The target is the HicB-like antitoxin of toxin-antitoxin system domain-containing protein from Aerococcus.

Target sequence: MYLYYAIFTPSAGQFAIEFPDLEGAFSCGEDMDEALYMAKDLLEGWLIIAEEEGDPIPTPSLPDDLLVPEDALVLPIEVDLAQAKKKHFPSAE

Starting minibinder: MARRKRQILAAKEALEEKNKEPVPPEVQRLVDIFQNRPDLSDEEFNELYFKILRAFRSFIKEARQ

Structure prediction before any mutation:
Amino acid sequence: MYLYYAIFTPSAGQFAIEFPDLEGAFSCGEDMDEALYMAKDLLEGWLIIAEEEGDPIPTPSLPDDLLVPEDALVLPIEVDLAQAKKKHFPSAE
Amino acid sequence: MARRKRQILAAKEALEEKNKEPVPPEVQRLVDIFQNRPDLSDEEFNELYFKILRAFRSFIKEARQ
Repeated sequence: MYLYYAIFTPSAGQFAIEFPDLEGAFSCGEDMDEALYMAKDLLEGWLIIAEEEGDPIPTPSLPDDLLVPEDALVLPIEVDLAQAKKKHFPSAE
Repeated sequence: MARRKRQILAAKEALEEKNKEPVPPEVQRLVDIFQNRPDLSDEEFNELYFKILRAFRSFIKEARQ
């Protein structure tokens, strides 16, 4: 299980999504339900690629240590990497 | 499918703004294919999505100064 905090910033009626601990982890969602879905999808993809490339997995920051823009939300996103791999690459049997 | 298309464009813009330079032409070609190929199967779409994510990671690593 992996847990990282995502920052959800409202902009132009949508949400911009960033994982501050994960380099290059950006996404967006047109509403909060889609933003939560896309945050999980992004974290799953980031972790799958990091594992496959043998990259180090960063230690998650505590939410109190994050620089959070005004009017942004900070929410924990949780991923089971084994389940994520099966979801995205189901024919790997 | 539309959600990942929007995500890829948003991610590209964020990376280019942060690094103050455009993605390499080969990466831009992958993004263009992803955005403009309506006949991709779900499996092909997923494979191209991950190929672009890998390319973005390489761009970040190479753009360090």

All structures here are computed models, and the outcomes drawn from them are predictions rather than measurements.

## Mutant 1

What does A10M + E47Y do to the starting design?

Prediction: The pair is predicted to be neutral, so the start remains the running best. In binder helix 1, Ala10 rests against target Cys28, whereas the longer Met10 reaches target Ala16, Phe26 and Ser27. In helix 3, Glu47 only grazes target Phe89, and Tyr47 finds no lasting partner.

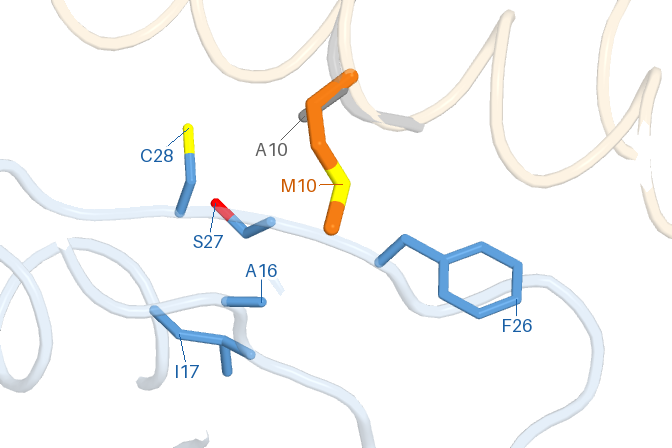
A10M beside target Ala16, Ile17, Phe26, Ser27 and Cys28, with the old side chain gray, the new one orange and target residues blue. Each close-up shows one of several predicted models, with close polar atoms joined by dashes; some don't hold up in repeat predictions, and the text doesn't count them.

## Mutant 2

How does the binder fare with E43N + F50N?

Prediction: This mutant is computed to be strongly unfavorable. Binder Phe50, in helix 3, nestles among target Gly45, Ile48, Ile49, His88 and Phe89, while Glu43 has no consistent contact. The mutant cannot be placed reliably on the target, probably because a small polar amide cannot replace the ring on this largely nonpolar patch.

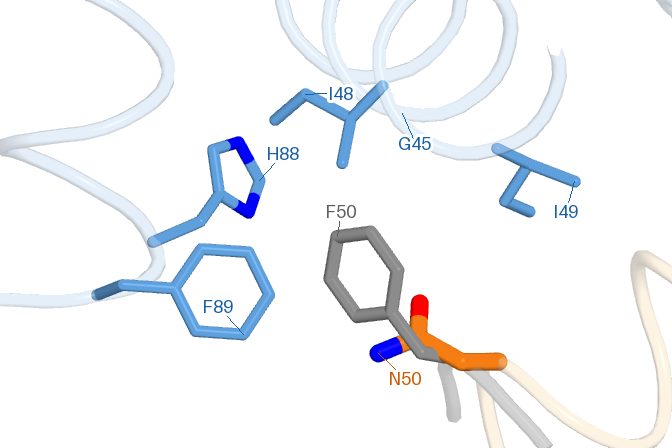
F50N with target Gly45, Ile48, Ile49, His88 and Phe89.

## Mutant 3

What follows from F50Q + K61H, both in helix 3?

Prediction: The edits are predicted to destabilize the complex greatly. Of the target residues around Phe50, Gln50 retains only Phe89. Binder Lys61 forms salt bridges with target Glu53 and Asp55, whereas His61 hydrogen-bonds to target Glu23. Other salt bridges rearrange too. Lost packing and lost charge pairing may both contribute.

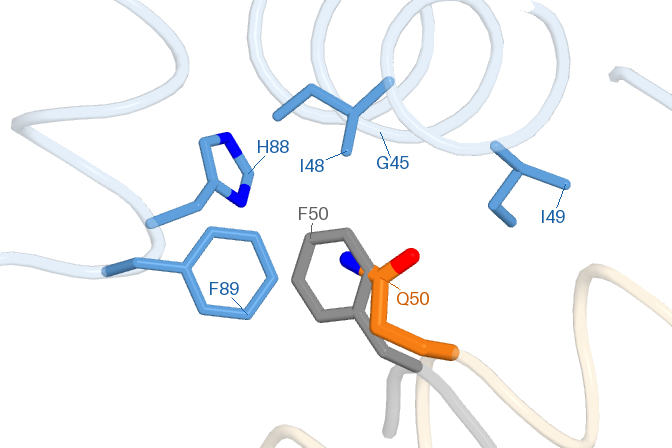
F50Q with target Gly45, Ile48, Ile49, His88 and Phe89.

## Mutant 4

What is the effect of M1R + A14S?

Prediction: The combination is predicted to be deleterious. Binder position 1, in a loop, has no stable target contact as either residue. In helix 1, Ser14 lies against target Phe26 as Ala14 does. A hydroxyl may suit that ring less than a plain methyl, but the contacts give no clear explanation.

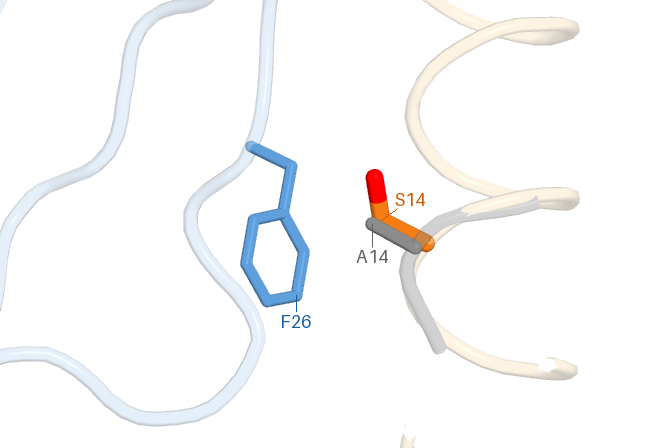
A14S beside target Phe26.

## Mutant 5

How does A11L + R54L compare with the running best?

Prediction: It is computed to be unfavorable. In helix 1, Leu11 meets target Phe26 more fully than Ala11. In helix 3, Leu54 keeps the packing of Arg54 on target Ile49 but loses its salt bridge to Glu52. Binder Arg57 and Lys61 also lose their bridges to target Glu53, suggesting a cost along this acidic stretch.

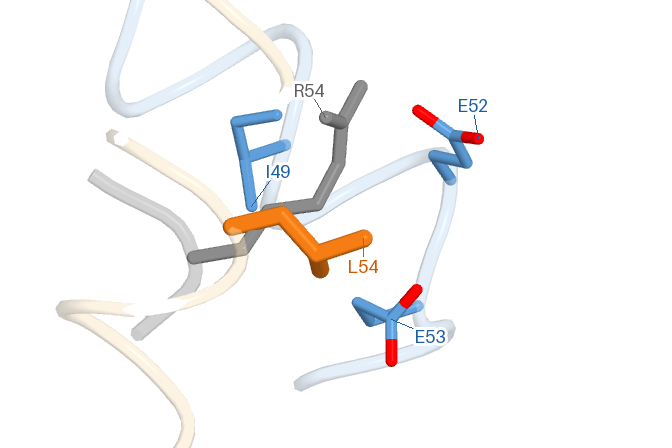
R54L with target Ile49, Glu52 and Glu53.

## Mutant 6

What happens when A11K + K61L adds a lysine to helix 1 and removes one from helix 3?

Prediction: The exchange is predicted to destabilize the complex. Ala11 skims target Phe26, and Lys11 hydrogen-bonds to the backbone of target Gly24. Leu61, however, gives up the salt bridges to target Glu53 and Asp55, and binder Arg57 stops packing against target Trp46 and Ala50. These losses plausibly outweigh the new bond.

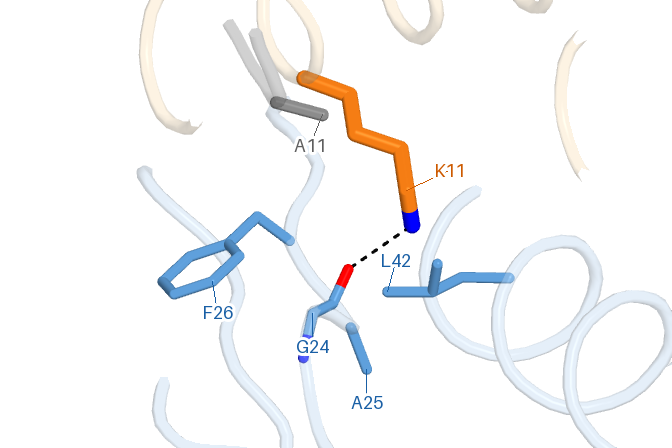
A11K with target Gly24, Ala25, Phe26 and Leu42.

## Mutant 7

What comes of placing glutamates in helix 3 with F50E + L53E?

Prediction: The result is predicted to be severely deleterious. Binder Phe50 and Leu53 both cover target Ile49, and the mutant has no dependable bound model. Burying carboxylates on a nonpolar surface is costly, and nearby target acids probably add repulsion.

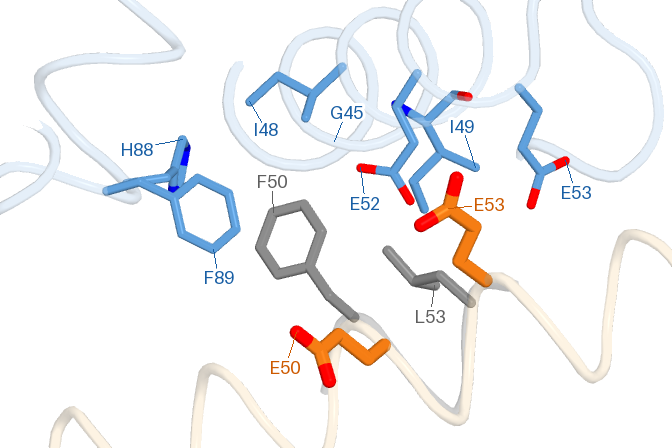
F50E + L53E, laid onto the earlier design's pose, with target Gly45, Ile48, Ile49, Glu52, Glu53, His88 and Phe89.

## Mutant 8

Where does R6Q + F50I stand?

Prediction: It is computed to be highly unfavorable. In helix 1, Arg6 pairs with target Glu30 and Glu34, while neutral Gln6 makes only glancing contacts. Binder Ile50 holds target Ile49 and Phe89 but no longer packs against Gly45, Ile48 or His88. Hydrophobicity alone may be insufficient at position 50, though the lost salt bridges could share the blame.

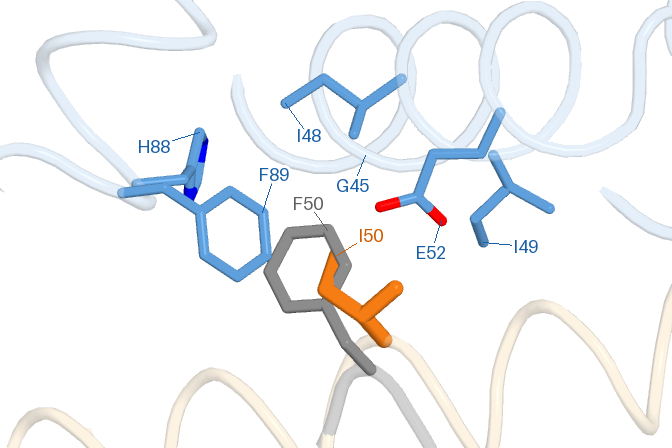
F50I with target Gly45, Ile48, Ile49, Glu52, His88 and Phe89.

## Mutant 9

What do the helix 1 edits R3H + K18F bring?

Prediction: Together they are predicted to be deleterious. Like Arg3, His3 lies against target Glu34, Tyr37 and Met38, and it adds a hydrogen bond to Glu34. Neither Lys18 nor Phe18 engages the target steadily. The contacts do not explain the decline, although both edits remove positive charge from a binder facing an acidic target.

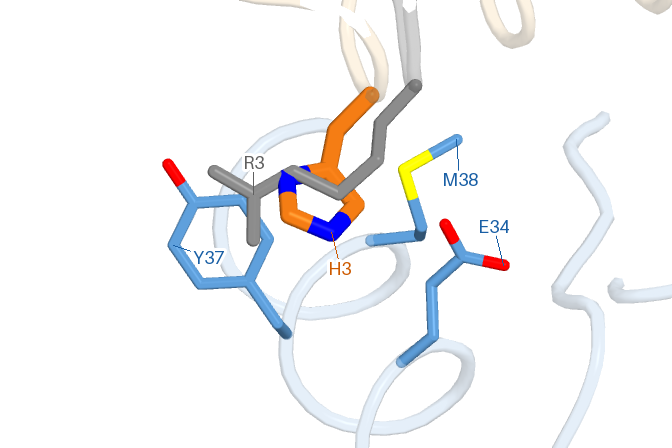
R3H with target Glu34, Tyr37 and Met38.

## Mutant 10

How does the complex respond to R54N + R57D?

Prediction: These edits are predicted to destabilize it severely. In helix 3, Arg54 pairs with target Glu52, and Arg57 with target Glu53 and Asp55. Both also lie across target Ile49, with Arg57 reaching Trp46 and Ala50. No trustworthy placement emerges for the mutant, whose shorter side chains likely sacrifice both packing and charge attraction.

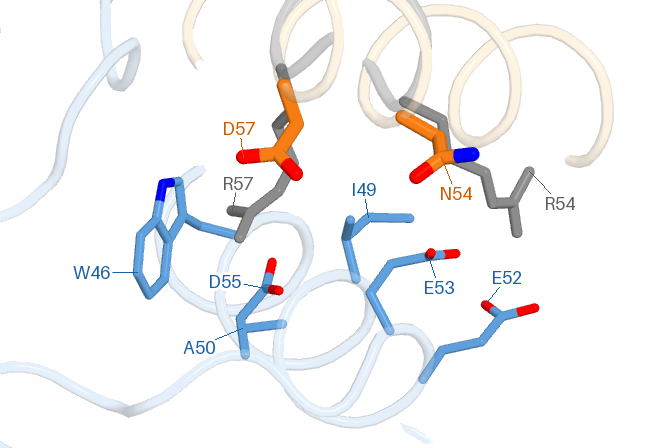
R54N + R57D with target Trp46, Ile49, Ala50, Glu52, Glu53 and Asp55.

## Mutant 11

What is the outcome of Q7G + R64N?

Prediction: The pair is predicted to be beneficial and becomes the running best. In helix 1, Gln7 hydrogen-bonds to the backbone of target Phe26 and leans on Ser27 and Met38, whereas Gly7 only brushes the target strand. In helix 3, Asn64 replaces a salt bridge to target Glu23 with a hydrogen bond.

Binder Tyr49 gains a hydrogen bond to target Asp41, but that also appears in mutants 4, 5 and 6. Glycine may ease crowding, though the contacts leave the gain unexplained.

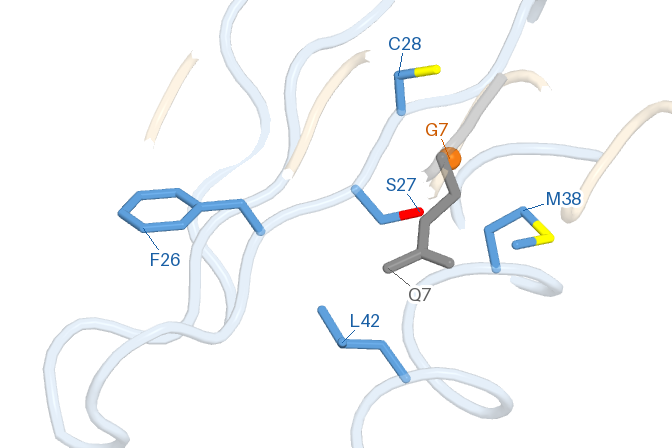
Q7G with target Phe26, Ser27, Cys28, Met38 and Leu42.

## Mutant 12

With Gly7 and Asn64 carried forward, what does R3V + I60N do?

Prediction: This combination is computed to be unfavorable. Binder Val3 preserves the packing against target Glu34, Tyr37 and Met38 but carries no charge. In helix 3, Asn60 trades the packing of Ile60 on target Glu23 and Gly24 for a hydrogen bond to Glu23. Either the lost charge or the lost nonpolar contact could be responsible.

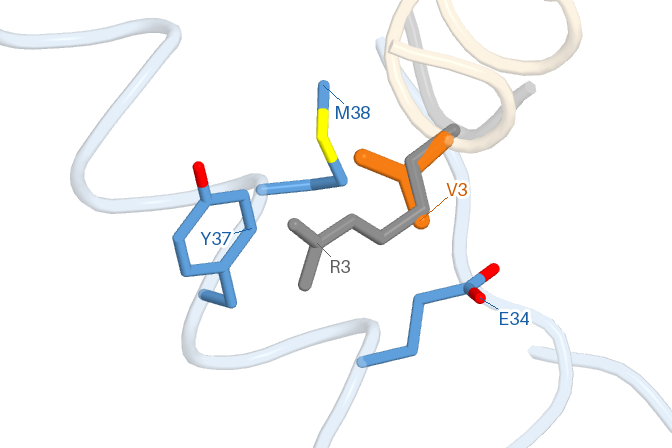
R3V with target Glu34, Tyr37 and Met38.

## Mutant 13

What happens when G7R + A11L enlarges side chains in helix 1?

Prediction: The mutant is predicted to be strongly deleterious. Unlike Gly7, Arg7 packs against target Met38 and pairs with Asp41. Meanwhile binder Arg4 loses its own bridge to Asp41, and Arg3 loses its packing on target Glu34 and Met38. Leu11 only skims target Phe26, against which Ala11 packs in the running best. The added bulk seems to displace the helix.

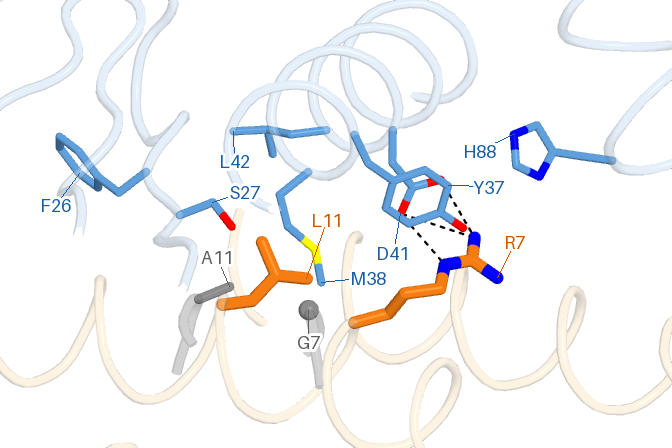
G7R + A11L, with the old binder laid onto the new pose, beside target Phe26, Ser27, Tyr37, Met38, Asp41, Leu42 and His88.

## Mutant 14

How does A10Y + F45G fare?

Prediction: It is predicted to stabilize the complex, and both edits join the running best. Binder Ala10 packs only against target Cys28, while Tyr10 spreads over Ala16, Phe26, Ser27 and Cys28. Binder position 45, in helix 3, has no persistent target contact before or after. A flat ring covering the target strands is the likelier cause, but neither edit is tested alone.

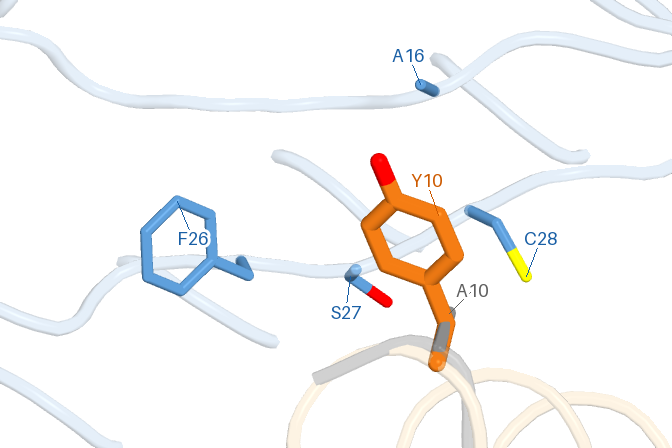
A10Y with target Ala16, Phe26, Ser27 and Cys28.

## Mutant 15

What results from the branched side chains of A14I + R57V?

Prediction: The pair is computed to be unfavorable. Binder Ile14 keeps alanine's contact with target Phe26. Val57 hardly reaches the target, whereas Arg57 stretches over target Trp46, Ile49 and Ala50 and pairs with Asp55. Binder Lys61 also loses its bridge to target Glu53. As in mutant 10, position 57 appears to need length and positive charge.

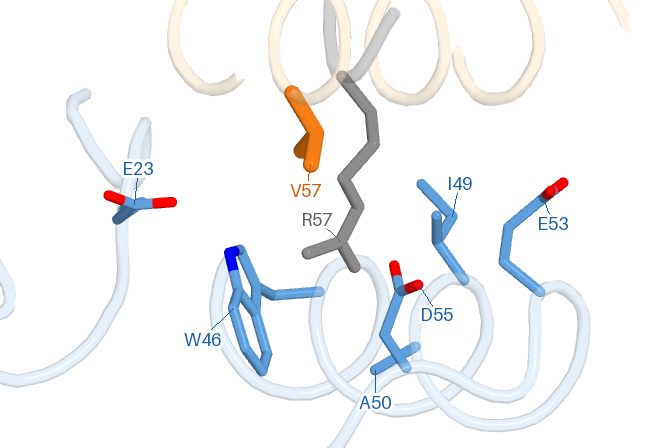
R57V with target Glu23, Trp46, Ile49, Ala50, Glu53 and Asp55.

## Mutant 16

How does R3I + L53F compare with the running best?

Prediction: It is predicted to destabilize the complex greatly. Binder Ile3 retains the packing on target Glu34, Tyr37 and Met38. Phe53 extends beyond leucine's partner, target Ile49, to Leu42, Gly45 and Trp46, while binder Tyr49 loses its hydrogen bond to target Asp41. The ring may crowd the interface, and the missing charge at position 3 may add to the cost.

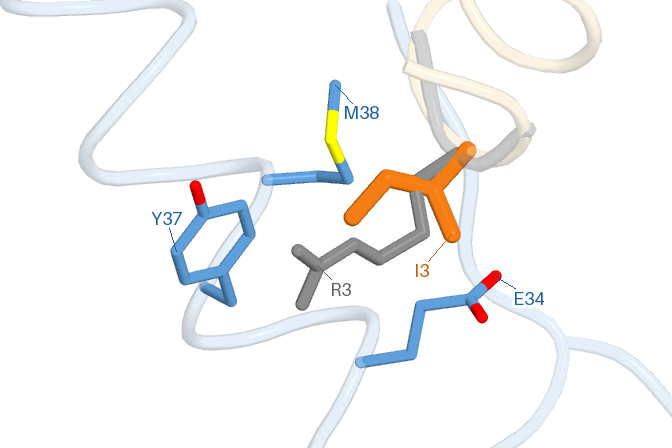
R3I with target Glu34, Tyr37 and Met38.

## Mutant 17

What is the effect of Y10V + I60Y?

Prediction: These edits are predicted to be deleterious. Binder Val10 holds target Ser27 and Cys28 but gives up Ala16 and Phe26. Tyr60 rests on target Glu23, as Ile60 does, and on Gly24, but binder Asn64 loses its hydrogen bond to Glu23. Reduced coverage of the strands is a plausible cause, though Tyr60 may contribute.

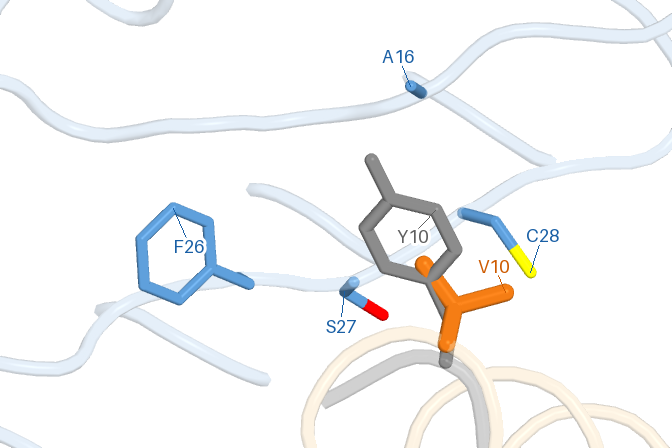
Y10V with target Ala16, Phe26, Ser27 and Cys28.

## Mutant 18

What does N19Y + P38D do?

Prediction: The pair is computed to be favorable and becomes the running best. In helix 1, Asn19 has no regular target partner, while the longer Tyr19 hydrogen-bonds to target Glu23. Binder position 38, in a loop, makes no lasting contact as either residue. The new bond may explain the gain, although a loop effect cannot be excluded.

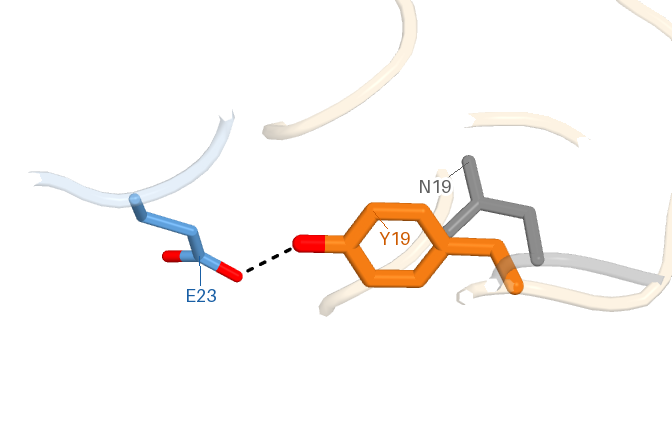
N19Y beside target Glu23.

## The overall best

Mutant 18 is the overall best. It carries Q7G + A10Y + N19Y + P38D + F45G + R64N and is computed to be far more favorable than the start, with a confidently modelled interface.

Final sequence: MARRKRGILYAKEALEEKYKEPVPPEVQRLVDIFQNRDDLSDEEGNELYFKILRAFRSFIKEANQ

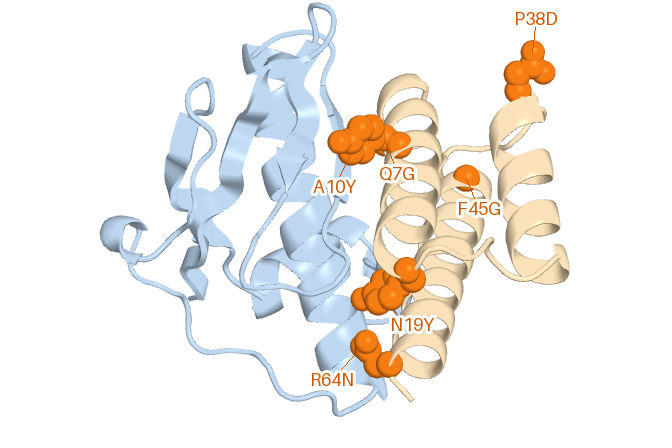
The whole final complex, with the target pale blue, the binder pale orange and side chains that differ from the start as orange spheres.

## What this target wants from a binder

Because the edits come in pairs, preferences at single positions are inferences. In binder helix 3, the predictions favor a nonpolar center, with Phe50 spanning the patch around target Ile49 and Phe89, and Leu53 beside it. They also favor long, positive side chains at 54, 57 and 61, facing target Glu52, Glu53 and Asp55.

In binder helix 1, they favor arginines at 3, 4 and 6 near target Glu30, Glu34 and Asp41. Around target Phe26, the preferred pattern is a broad Tyr10 among small residues: Gly7, Ala11 and Ala14. Target Glu23 takes packing from binder Ile60 and hydrogen bonds from Tyr19 and Asn64.

The predictions argue against replacing binder Phe50 with a smaller or polar residue, stripping positive charge from 3, 6, 54, 57 or 61, placing acids at 50, 53 or 57, and adding bulk at 7, 11 or 53.